User: The target is the RNA-binding protein YlxQ from Lactobacillales: MNEGNRQKAMNLIGLAMRAGKLITGEELTIADIRNEKAKIVFVANDASENTKKKVKDKSSYYEVPCFELFSEAEITQMIGKPRKVFGIVDNGFAKKTKELIEG

The starting nanobody, numbered sequentially along its chain: EVQLLESGGGEVQPGGSLRLSCAASGFDFSYAIMSWYRQAPGKQREWVSTIRYFDDTEYAESVKGRFTISRDNAKNTLYLQMSSLRAEDTAVYYCAKLRRGSEDPGDPSAYDYWGQGTLVTVKP

A model of the two together, with the target as the first chain:
């Protein structure tokens, strides 16, 4: 992902948070993977390997895109609180964010 | 509409190699869990191998070290590289897509889509 698209994705995630379209926290995000509410999920690249594996495994069984693109510090900047795991629960925000990451 | 189309089967001598392909369409291939199964004449369908979207792979004990599952997400294609083939590998080989939310890739009832199969024959 190029630097311009990375910054656009961070800005879009911040907007999604202000719009009430994020779920944050490991347990709540995993629950929303299972409930099919989480459309795209993020785990901090500096999270423990156990946390990363737990989130990635659950995401794979539910076919939810999962990325390790941001540190906890960057997540804190985007969403205003320290979190290692979050997800986007809105199709529009998720689609645009995924396009920036993969495009 | 989901479609899975296997190819690459054929006749081969013992010890030989084949690569099977499965062209996939109608779903987001990059995030699916995909498997190969096989069915020899008169036998039940048998799990061969599974690949998850982080390229984490699993193999049946009978094929470990001889078969390699892989995928190319740009081409929406699943592969099975088979080497050191034996007479007991003779079967129709199927690709299959695991049902979203299922956590049991070794259970054939956990799959919602199957290809039509490609025949692999290992000559005596």
């Amino acid at each position: 992902m190029n630097e311009g698209n990375r910054q656009k994705a961070m800005n879009l995630i911040g907007l999604a948070m202000r719009a009430g379209k994020l779920i944050t926290g490991e347990e709540l995000t995993i629950a929303d993977i299972r409930n099919e509410k989480a459309k795209i999920v993020f785990v901090a690249n500096d999270a423990s390997e156990n946390t990363k594996k737990k989130v990635k495994d659950k995401s794979s069984y539910y076919e939810v895109p999962c990325f390790e693109l941001f540190s906890e510090a960057e997540i804190t900047q985007m969403i205003g609180k320290p979190r290692k795991v979050f997800g986007i629960v809105d199709n529009g925000f998720a689609k645009k964010t995924k396009e920036l990451i993969e495009g | 509409e989901v479609q899975l189309l296997e190819s690459g089967g054929g006749e081969v001598q013992p010890g030989g190699s084949l690569r099977l392909s499965c062209a996939a369409s109608g779903f987001d291939f990059s995030y699916a869990i995909m498997s190969w199964y096989r069915q020899a004449p008169g036998k039940q369908r048998e799990w061969v191998s599974t690949i998850r979207y982080f390229d984490d792979t699993e193999y049946a004990e009978s094929v470990k070290g001889r078969f390699t599952i892989s995928r190319d997400n740009a081409k929406n294609t699943l592969y099975l590289q088979m080497s050191s083939l034996r007479a007991e590998d003779t079967a129709v080989y199927y690709c299959a897509k695991l049902r979203r939310g299922s956590e049991d890739p070794g259970d054939p009832s956990a799959y919602d889509y199957w290809g039509q199969g490609t025949l692999v024959t290992v000559k005596p």

Expert: Every structure and outcome here is a computed prediction, with no laboratory measurement behind it.

User: Does the nanobody variant Y53T+K97N enhance binding to the target?

Expert: No, it sharply reduces predicted binding. In the starting binder, Y53 in CDR2 rests on target S60, and K97 in CDR3 forms a salt bridge with target E63. The variant cannot be placed reliably. Losing that charge pair may matter, but neither change is isolated. The starting design remains the incumbent.

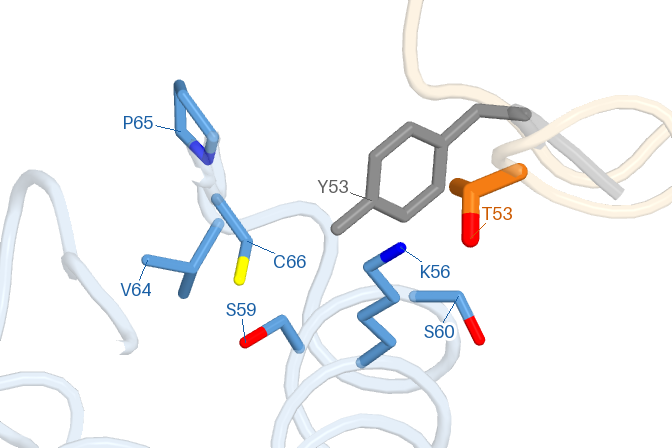
Y53T overlaid on the earlier pose, with the old side chain gray, the new one orange and target residues, including K56 and S60, blue. Dashes in these pictures mark polar contacts in a single prediction; the text goes by what most predictions agree on, which may be fewer bonds.

User: Characterise the effect of Y53T+F54Y on binding.

Expert: Neutral: predicted binding is about the same, so the incumbent stays. The smaller T53 only grazes target S60. Y54 keeps the phenylalanine's contacts with target K56 and C66 and adds a hydrogen bond to the C66 backbone, perhaps offsetting the lost packing.

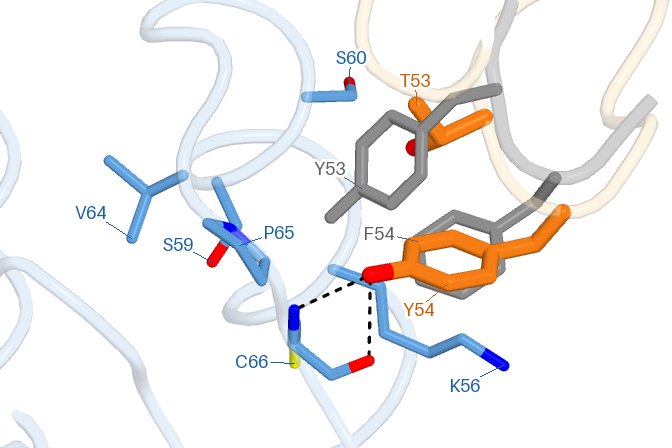
Y53T+F54Y beside target K56, S60 and C66.

User: What is your verdict on Y53F+R100P: a help, a hindrance or neither?

Expert: A major predicted hindrance, with no dependable binding pose. R100 in the binder's CDR3 pairs with target E36, hydrogen-bonds to the backbone of target Y62 and lies against Y62 and E63. Proline removes the charge and constrains the loop, plausibly a bigger disturbance than losing the hydroxyl of binder Y53.

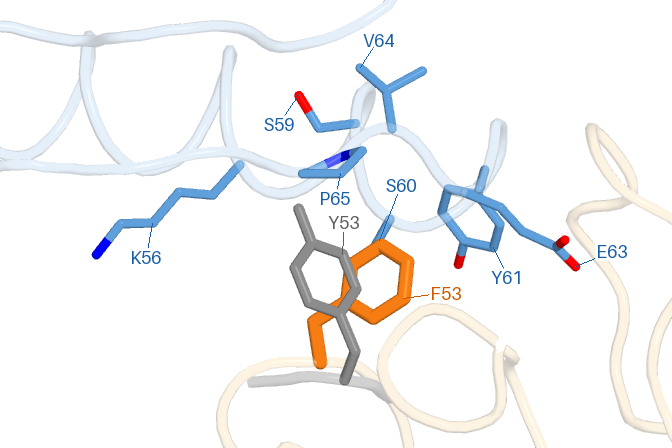
Y53F overlaid on the earlier pose, near target K56, S60 and Y61.

User: Does Y31W+I33W enhance binding?

Expert: No, modelled binding falls steeply. In the binder's CDR1, Y31 lies against target E63, P65 and K98 and hydrogen-bonds to E102, while I33 meets target S60 and Y61. The tryptophans may be too bulky for these sites, though the variant's placement is too uncertain to show a clash.

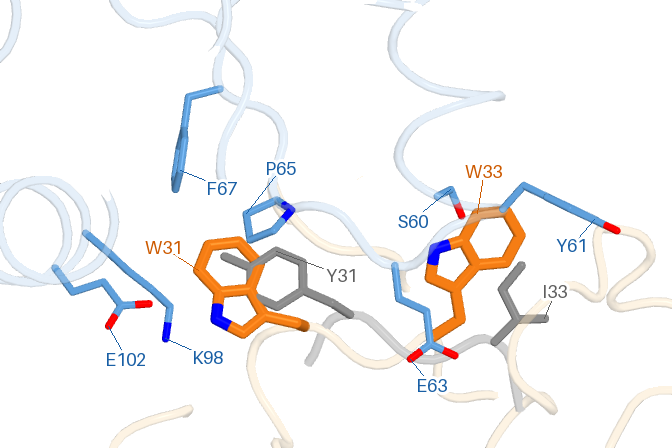
Y31W+I33W with target S60, Y61, P65 and K98.

User: How would you characterise Y31E+S102R?

Expert: Unfavourable: predicted binding suffers greatly, and no clear pose emerges. Glutamate replaces the binder's Y31 ring with a negative charge near target E63 and E102, which could repel it. Binder S102 only brushes target Y61, and the effect of arginine there cannot be separated out.

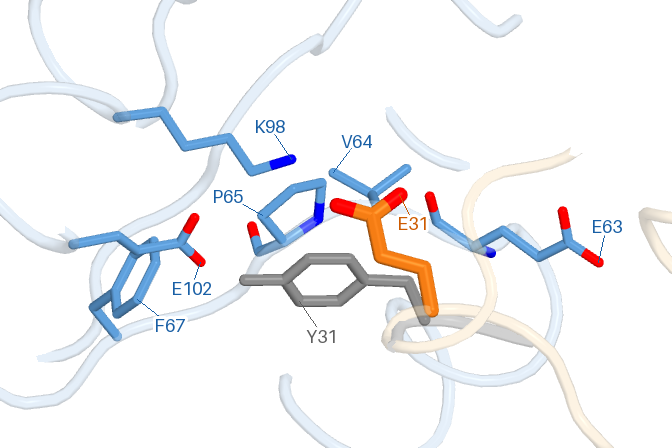
Y31E overlaid on the earlier pose, near target E63, P65, K98 and E102.

User: Is Y53S+F54Y a help, a hindrance or neither?

Expert: A large predicted help, and it becomes the incumbent. S53 only skims target S60, while Y54 leaves target C66 to lie against K56, D57 and S60, hydrogen-bonding to D57. Binder D56 also gains a salt bridge with target K53.

Y53T+F54Y differs only at position 53, so serine outperforms threonine alongside Y54. Its smaller, unbranched side chain may let CDR2 settle differently against the target helix.

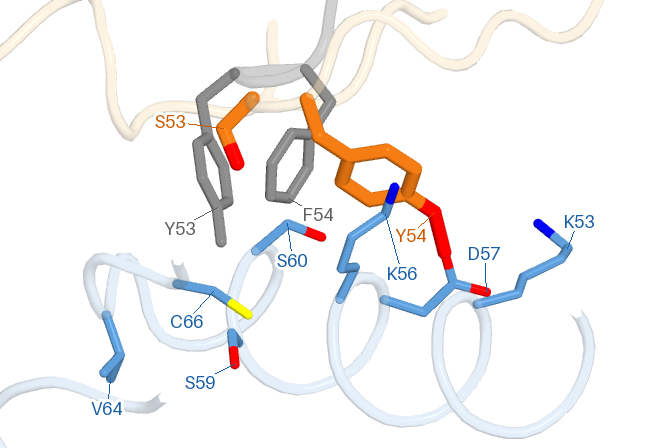
Y53S+F54Y with target K53, K56, D57 and S60.

User: Does adding Y54N+R100N enhance binding?

Expert: No, binding is predicted to drop heavily, leaving no trustworthy pose. Asparagine can hydrogen-bond, but it lacks the broad ring that binder Y54 lays on the target helix, and the reach and charge that binder R100 offers target E36. Either loss could be responsible.

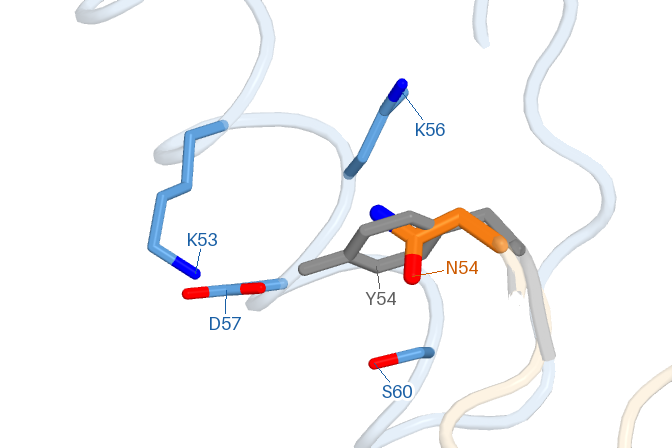
Y54N overlaid on the earlier pose, near target K56, D57 and S60.

User: Characterise the effect of D55G+A110G.

Expert: Neutral: computed binding is essentially unaltered, and the incumbent stays. Binder positions 55 in CDR2 and 110 in CDR3 make no lasting target contact before or after. Binder P105 comes to rest on target Y61, without evident benefit.

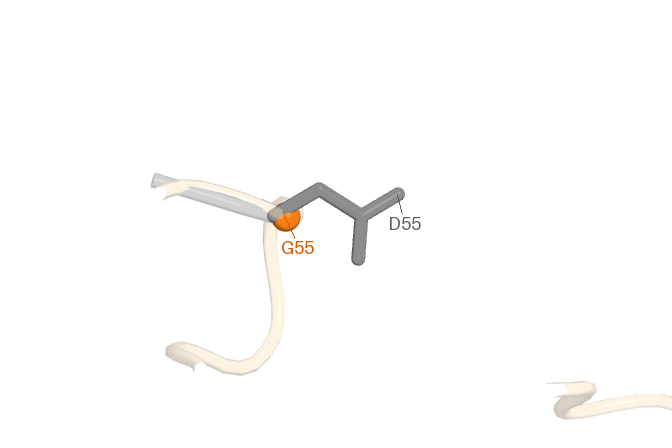
D55G, with no target residue near enough to draw.

User: Could you give a verdict on Y31G+R100D?

Expert: A severe hindrance in the prediction, which finds no settled pose. Glycine strips away the binder ring that covers target P65 and K98. Aspartate reverses the charge at binder position 100, probably turning attraction to target E36 into repulsion.

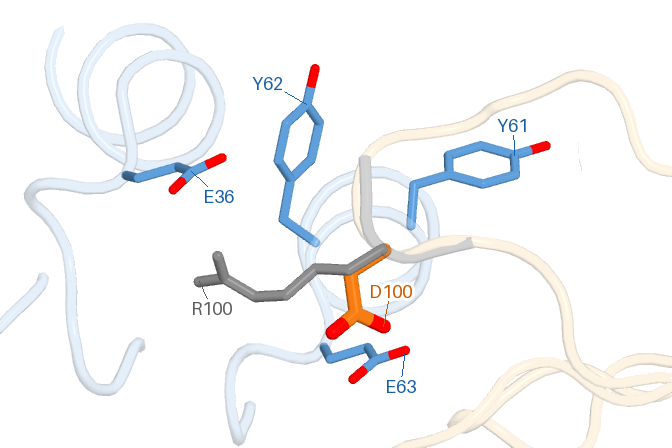
R100D overlaid on the earlier pose, near target E36, Y62 and E63.

User: Does Y54E+G101F enhance binding?

Expert: No, expected binding is far weaker, and the pose is unresolved. Glutamate puts an acid where binder Y54 hydrogen-bonds to acidic target D57. Binder G101 makes a backbone-to-backbone hydrogen bond with target Y61, a close approach that phenylalanine might obstruct.

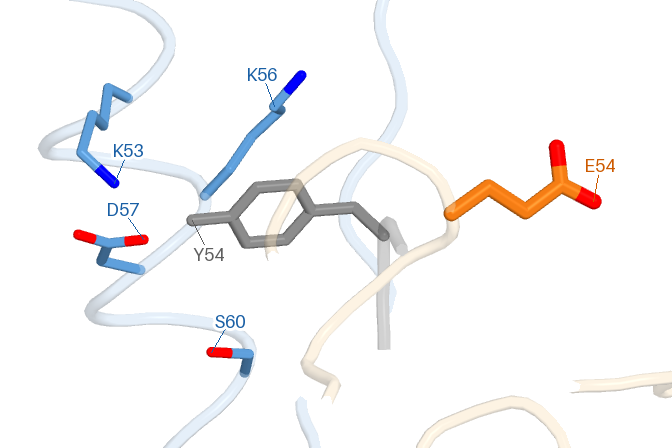
Y54E overlaid on the earlier pose, near target K56, D57 and S60.

User: Characterise the effect of Y31D+G101Y.

Expert: Unfavourable: modelled binding suffers badly, with no credible placement. Aspartate is short and acidic where binder Y31 reaches target E102. Tyrosine at binder position 101 sacrifices glycine's backbone freedom, which the hydrogen bond to target Y61 may require.

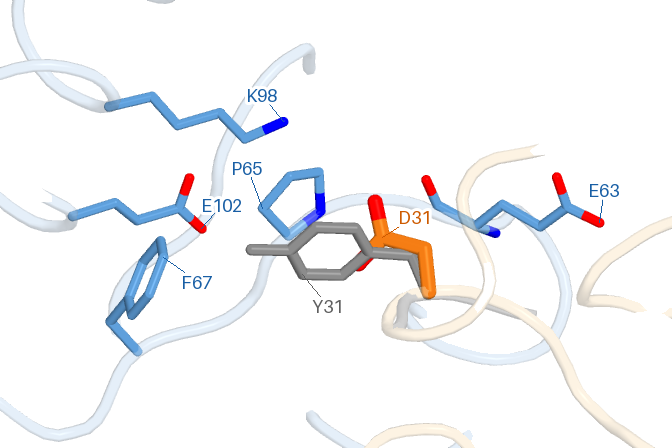
Y31D overlaid on the earlier pose, near target E63, K98 and E102.

User: Would Y54D+R100W be a help, a hindrance or neither?

Expert: A large hindrance to predicted binding. Aspartate trades the binder's Y54 ring for a like charge beside target D57. Tryptophan offers bulk at position 100 but cannot replace arginine's salt bridge with target E36. Both explanations are inferences, since the new contacts are uncertain.

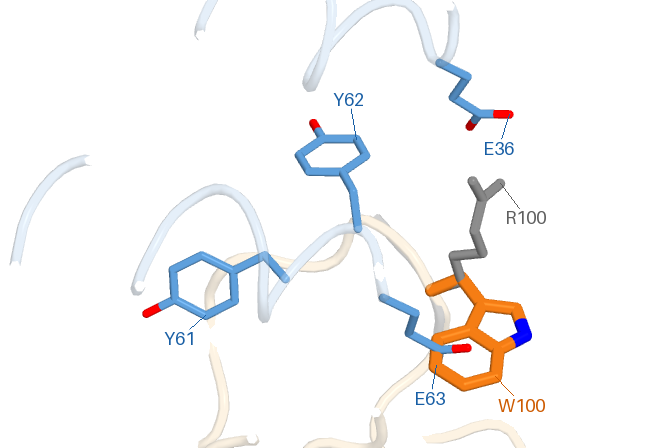
R100W overlaid on the earlier pose, near target E36, Y62 and E63.

User: Does Y31D+I33Y enhance binding?

Expert: No, it greatly reduces computed binding and yields no convincing pose. The binder again loses the ring that lies on target E63, P65 and K98, while tyrosine may crowd the space that binder I33 fills against target S60 and Y61.

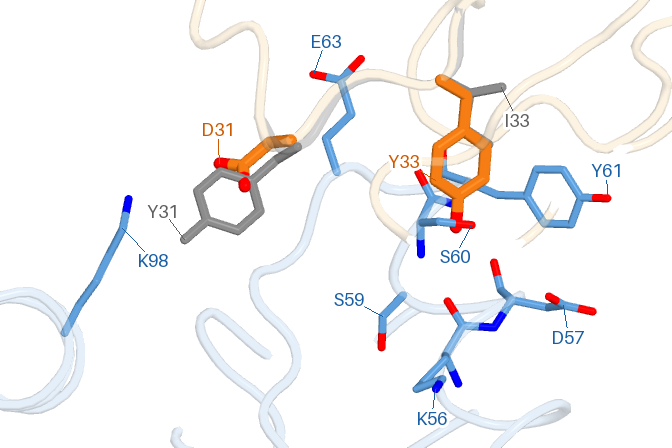
Y31D+I33Y overlaid on the earlier pose, near target S60, Y61, E63 and K98.

User: How would you characterise R52F+D55G?

Expert: Favourable: predicted binding improves, making this the incumbent. R52 in the binder's CDR2 forms a salt bridge with target D57 and both touches and hydrogen-bonds to Y61, but it sits near the like charge of target K53. F52 instead lays a neutral ring across target D57, S60 and Y61, and binder S53 gains hydrogen bonding to S60, partly through backbone.

Position 55 still makes no stable contact, and D55G is neutral alongside A110G. R52F is therefore the likelier cause, perhaps through closer packing and less repulsion.

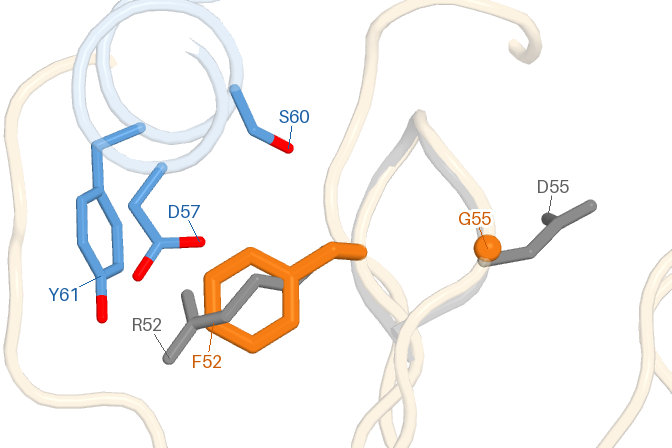
R52F+D55G with target D57, S60 and Y61.

User: What is your verdict on I33L+Y54D?

Expert: A strong predicted hindrance, with the binder's position left uncertain. Leucine keeps I33's hydrophobicity but branches differently, which could alter the fit on target S60 and Y61. Y54D is chemically more drastic, removing a ring and setting an acid by target D57, though its share of the loss is unknown.

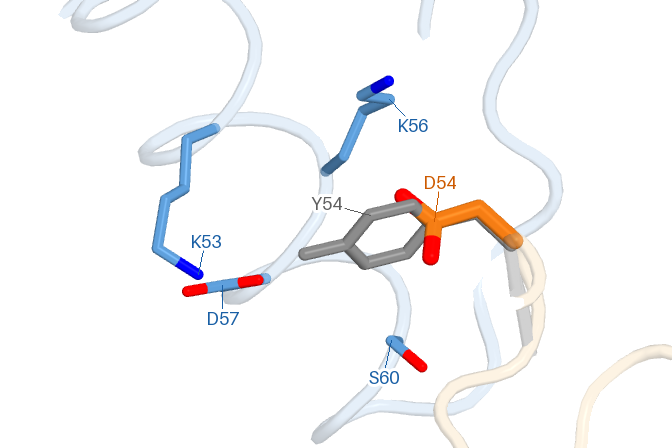
Y54D overlaid on the earlier pose, near target K56, D57 and S60.

User: Does R100P+Y111F enhance binding?

Expert: No, predicted binding is much reduced. In this incumbent, binder R100 lies along target Y62 and E63, whereas P100 retains only the E63 contact. Binder position 111 has no persistent target contact with either ring. Lost packing or a stiffened CDR3 seems the likelier explanation, although an indirect effect of Y111F is possible.

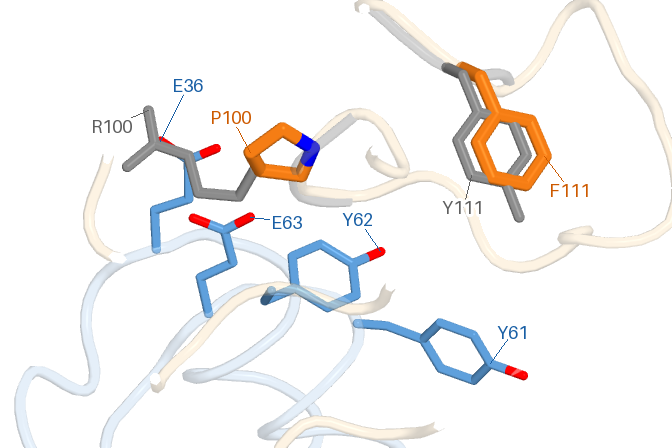
R100P+Y111F with target E36, Y62 and E63.

User: Characterise the effect of E103L+P105F.

Expert: Unfavourable: modelled binding suffers greatly. E103 in the binder's CDR3 rests on target K58 and Y61, with a salt bridge to K58 and a hydrogen bond to Y62. Nonpolar L103 keeps only the Y61 contact, and F105 merely brushes that ring, as proline does. Binder F52 also loses its packing on target D57 and S60, suggesting that the disturbance spreads to CDR2.

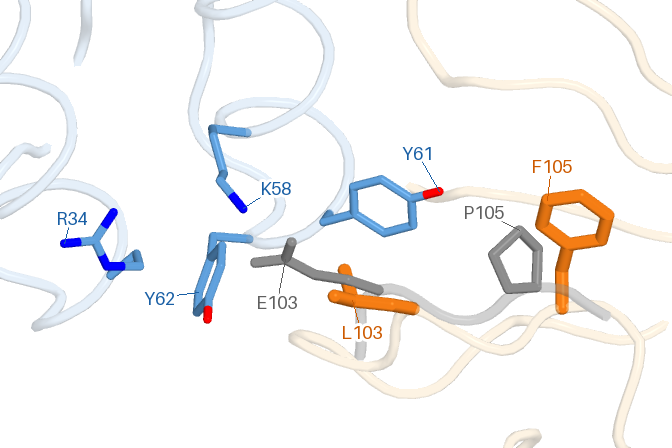
E103L+P105F with target K58, Y61 and Y62.

User: Is R100Y+G101W a help, a hindrance or neither?

Expert: A major hindrance to expected binding, with no reliable pose. Binder R100 runs along target Y62 and E63, while G101 bonds to the backbone of target Y61. Adjacent large rings may prevent the loop from approaching so closely.

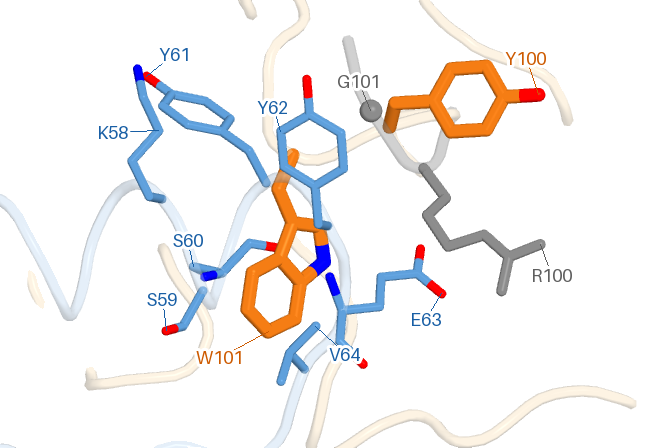
R100Y+G101W overlaid on the earlier pose, near target Y61, Y62 and E63.

User: Does D28T+D56A enhance binding?

Expert: Yes, it enhances predicted binding and becomes the incumbent. Binder D28 in CDR1 and D56 in CDR2 form salt bridges with target K98 and K53, respectively. Neither replacement keeps a steady contact, and binder Y31 loses its hydrogen bond to target E102. The contacts do not explain the gain.

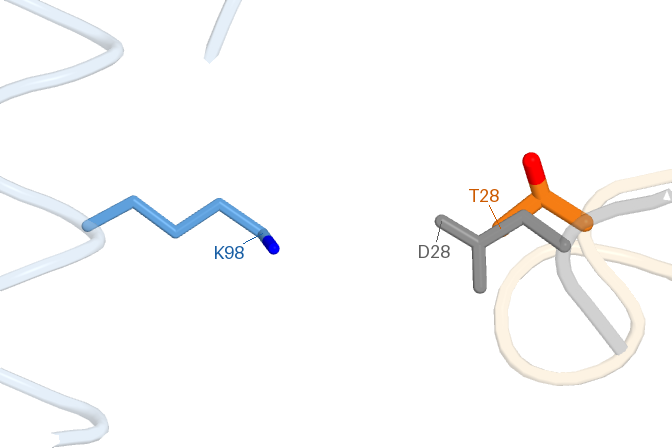
D28T beside target K98.

User: Which design is best overall?

Expert: The one carrying D28T+R52F+Y53S+F54Y+D55G+D56A, which has a confidently modelled interface and far better predicted binding than the start: EVQLLESGGGEVQPGGSLRLSCAASGFTFSYAIMSWYRQAPGKQREWVSTIFSYGATEYAESVKGRFTISRDNAKNTLYLQMSSLRAEDTAVYYCAKLRRGSEDPGDPSAYDYWGQGTLVTVKP

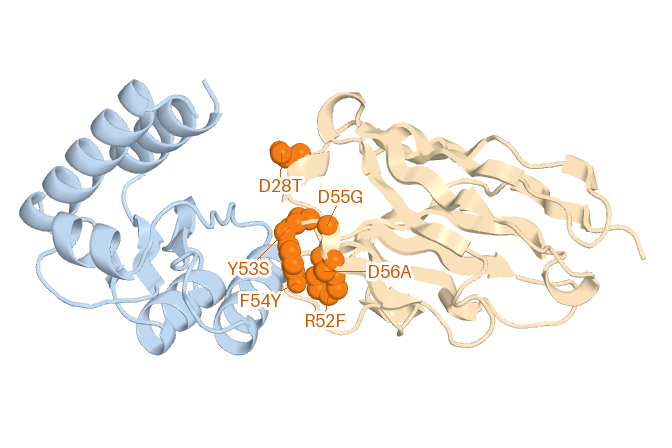
The whole final complex, with the target pale blue, the binder pale orange and side chains that differ from the start as orange spheres.

User: What does this target want from a binder?

Expert: The predictions favour aromatic and hydrophobic side chains against the target helix from K56 to Y62. Binder I33, F52 and L98 gather around target Y61, and Y54 covers target K56, D57 and S60 while hydrogen-bonding to D57. Between F52 and Y54, a small serine hydrogen-bonds to target S60. Binder Y31 adds a ring over target E63, P65 and K98, hydrogen-bonding to K98 in the final design.

In CDR3, they favour complementary charges: binder K97 for target E63, R100 for target E36 and E103 for target K58. Glycine at binder position 101 suits the backbone hydrogen bond to target Y61. Not every salt bridge is needed, since predicted binding improves in variants lacking those of binder D28, R52 and D56.

They disfavour acids at binder positions 31 and 54, large rings at 33 and 101, and removing those CDR3 charges. Because the changes come in pairs, these preferences for single positions remain inferences.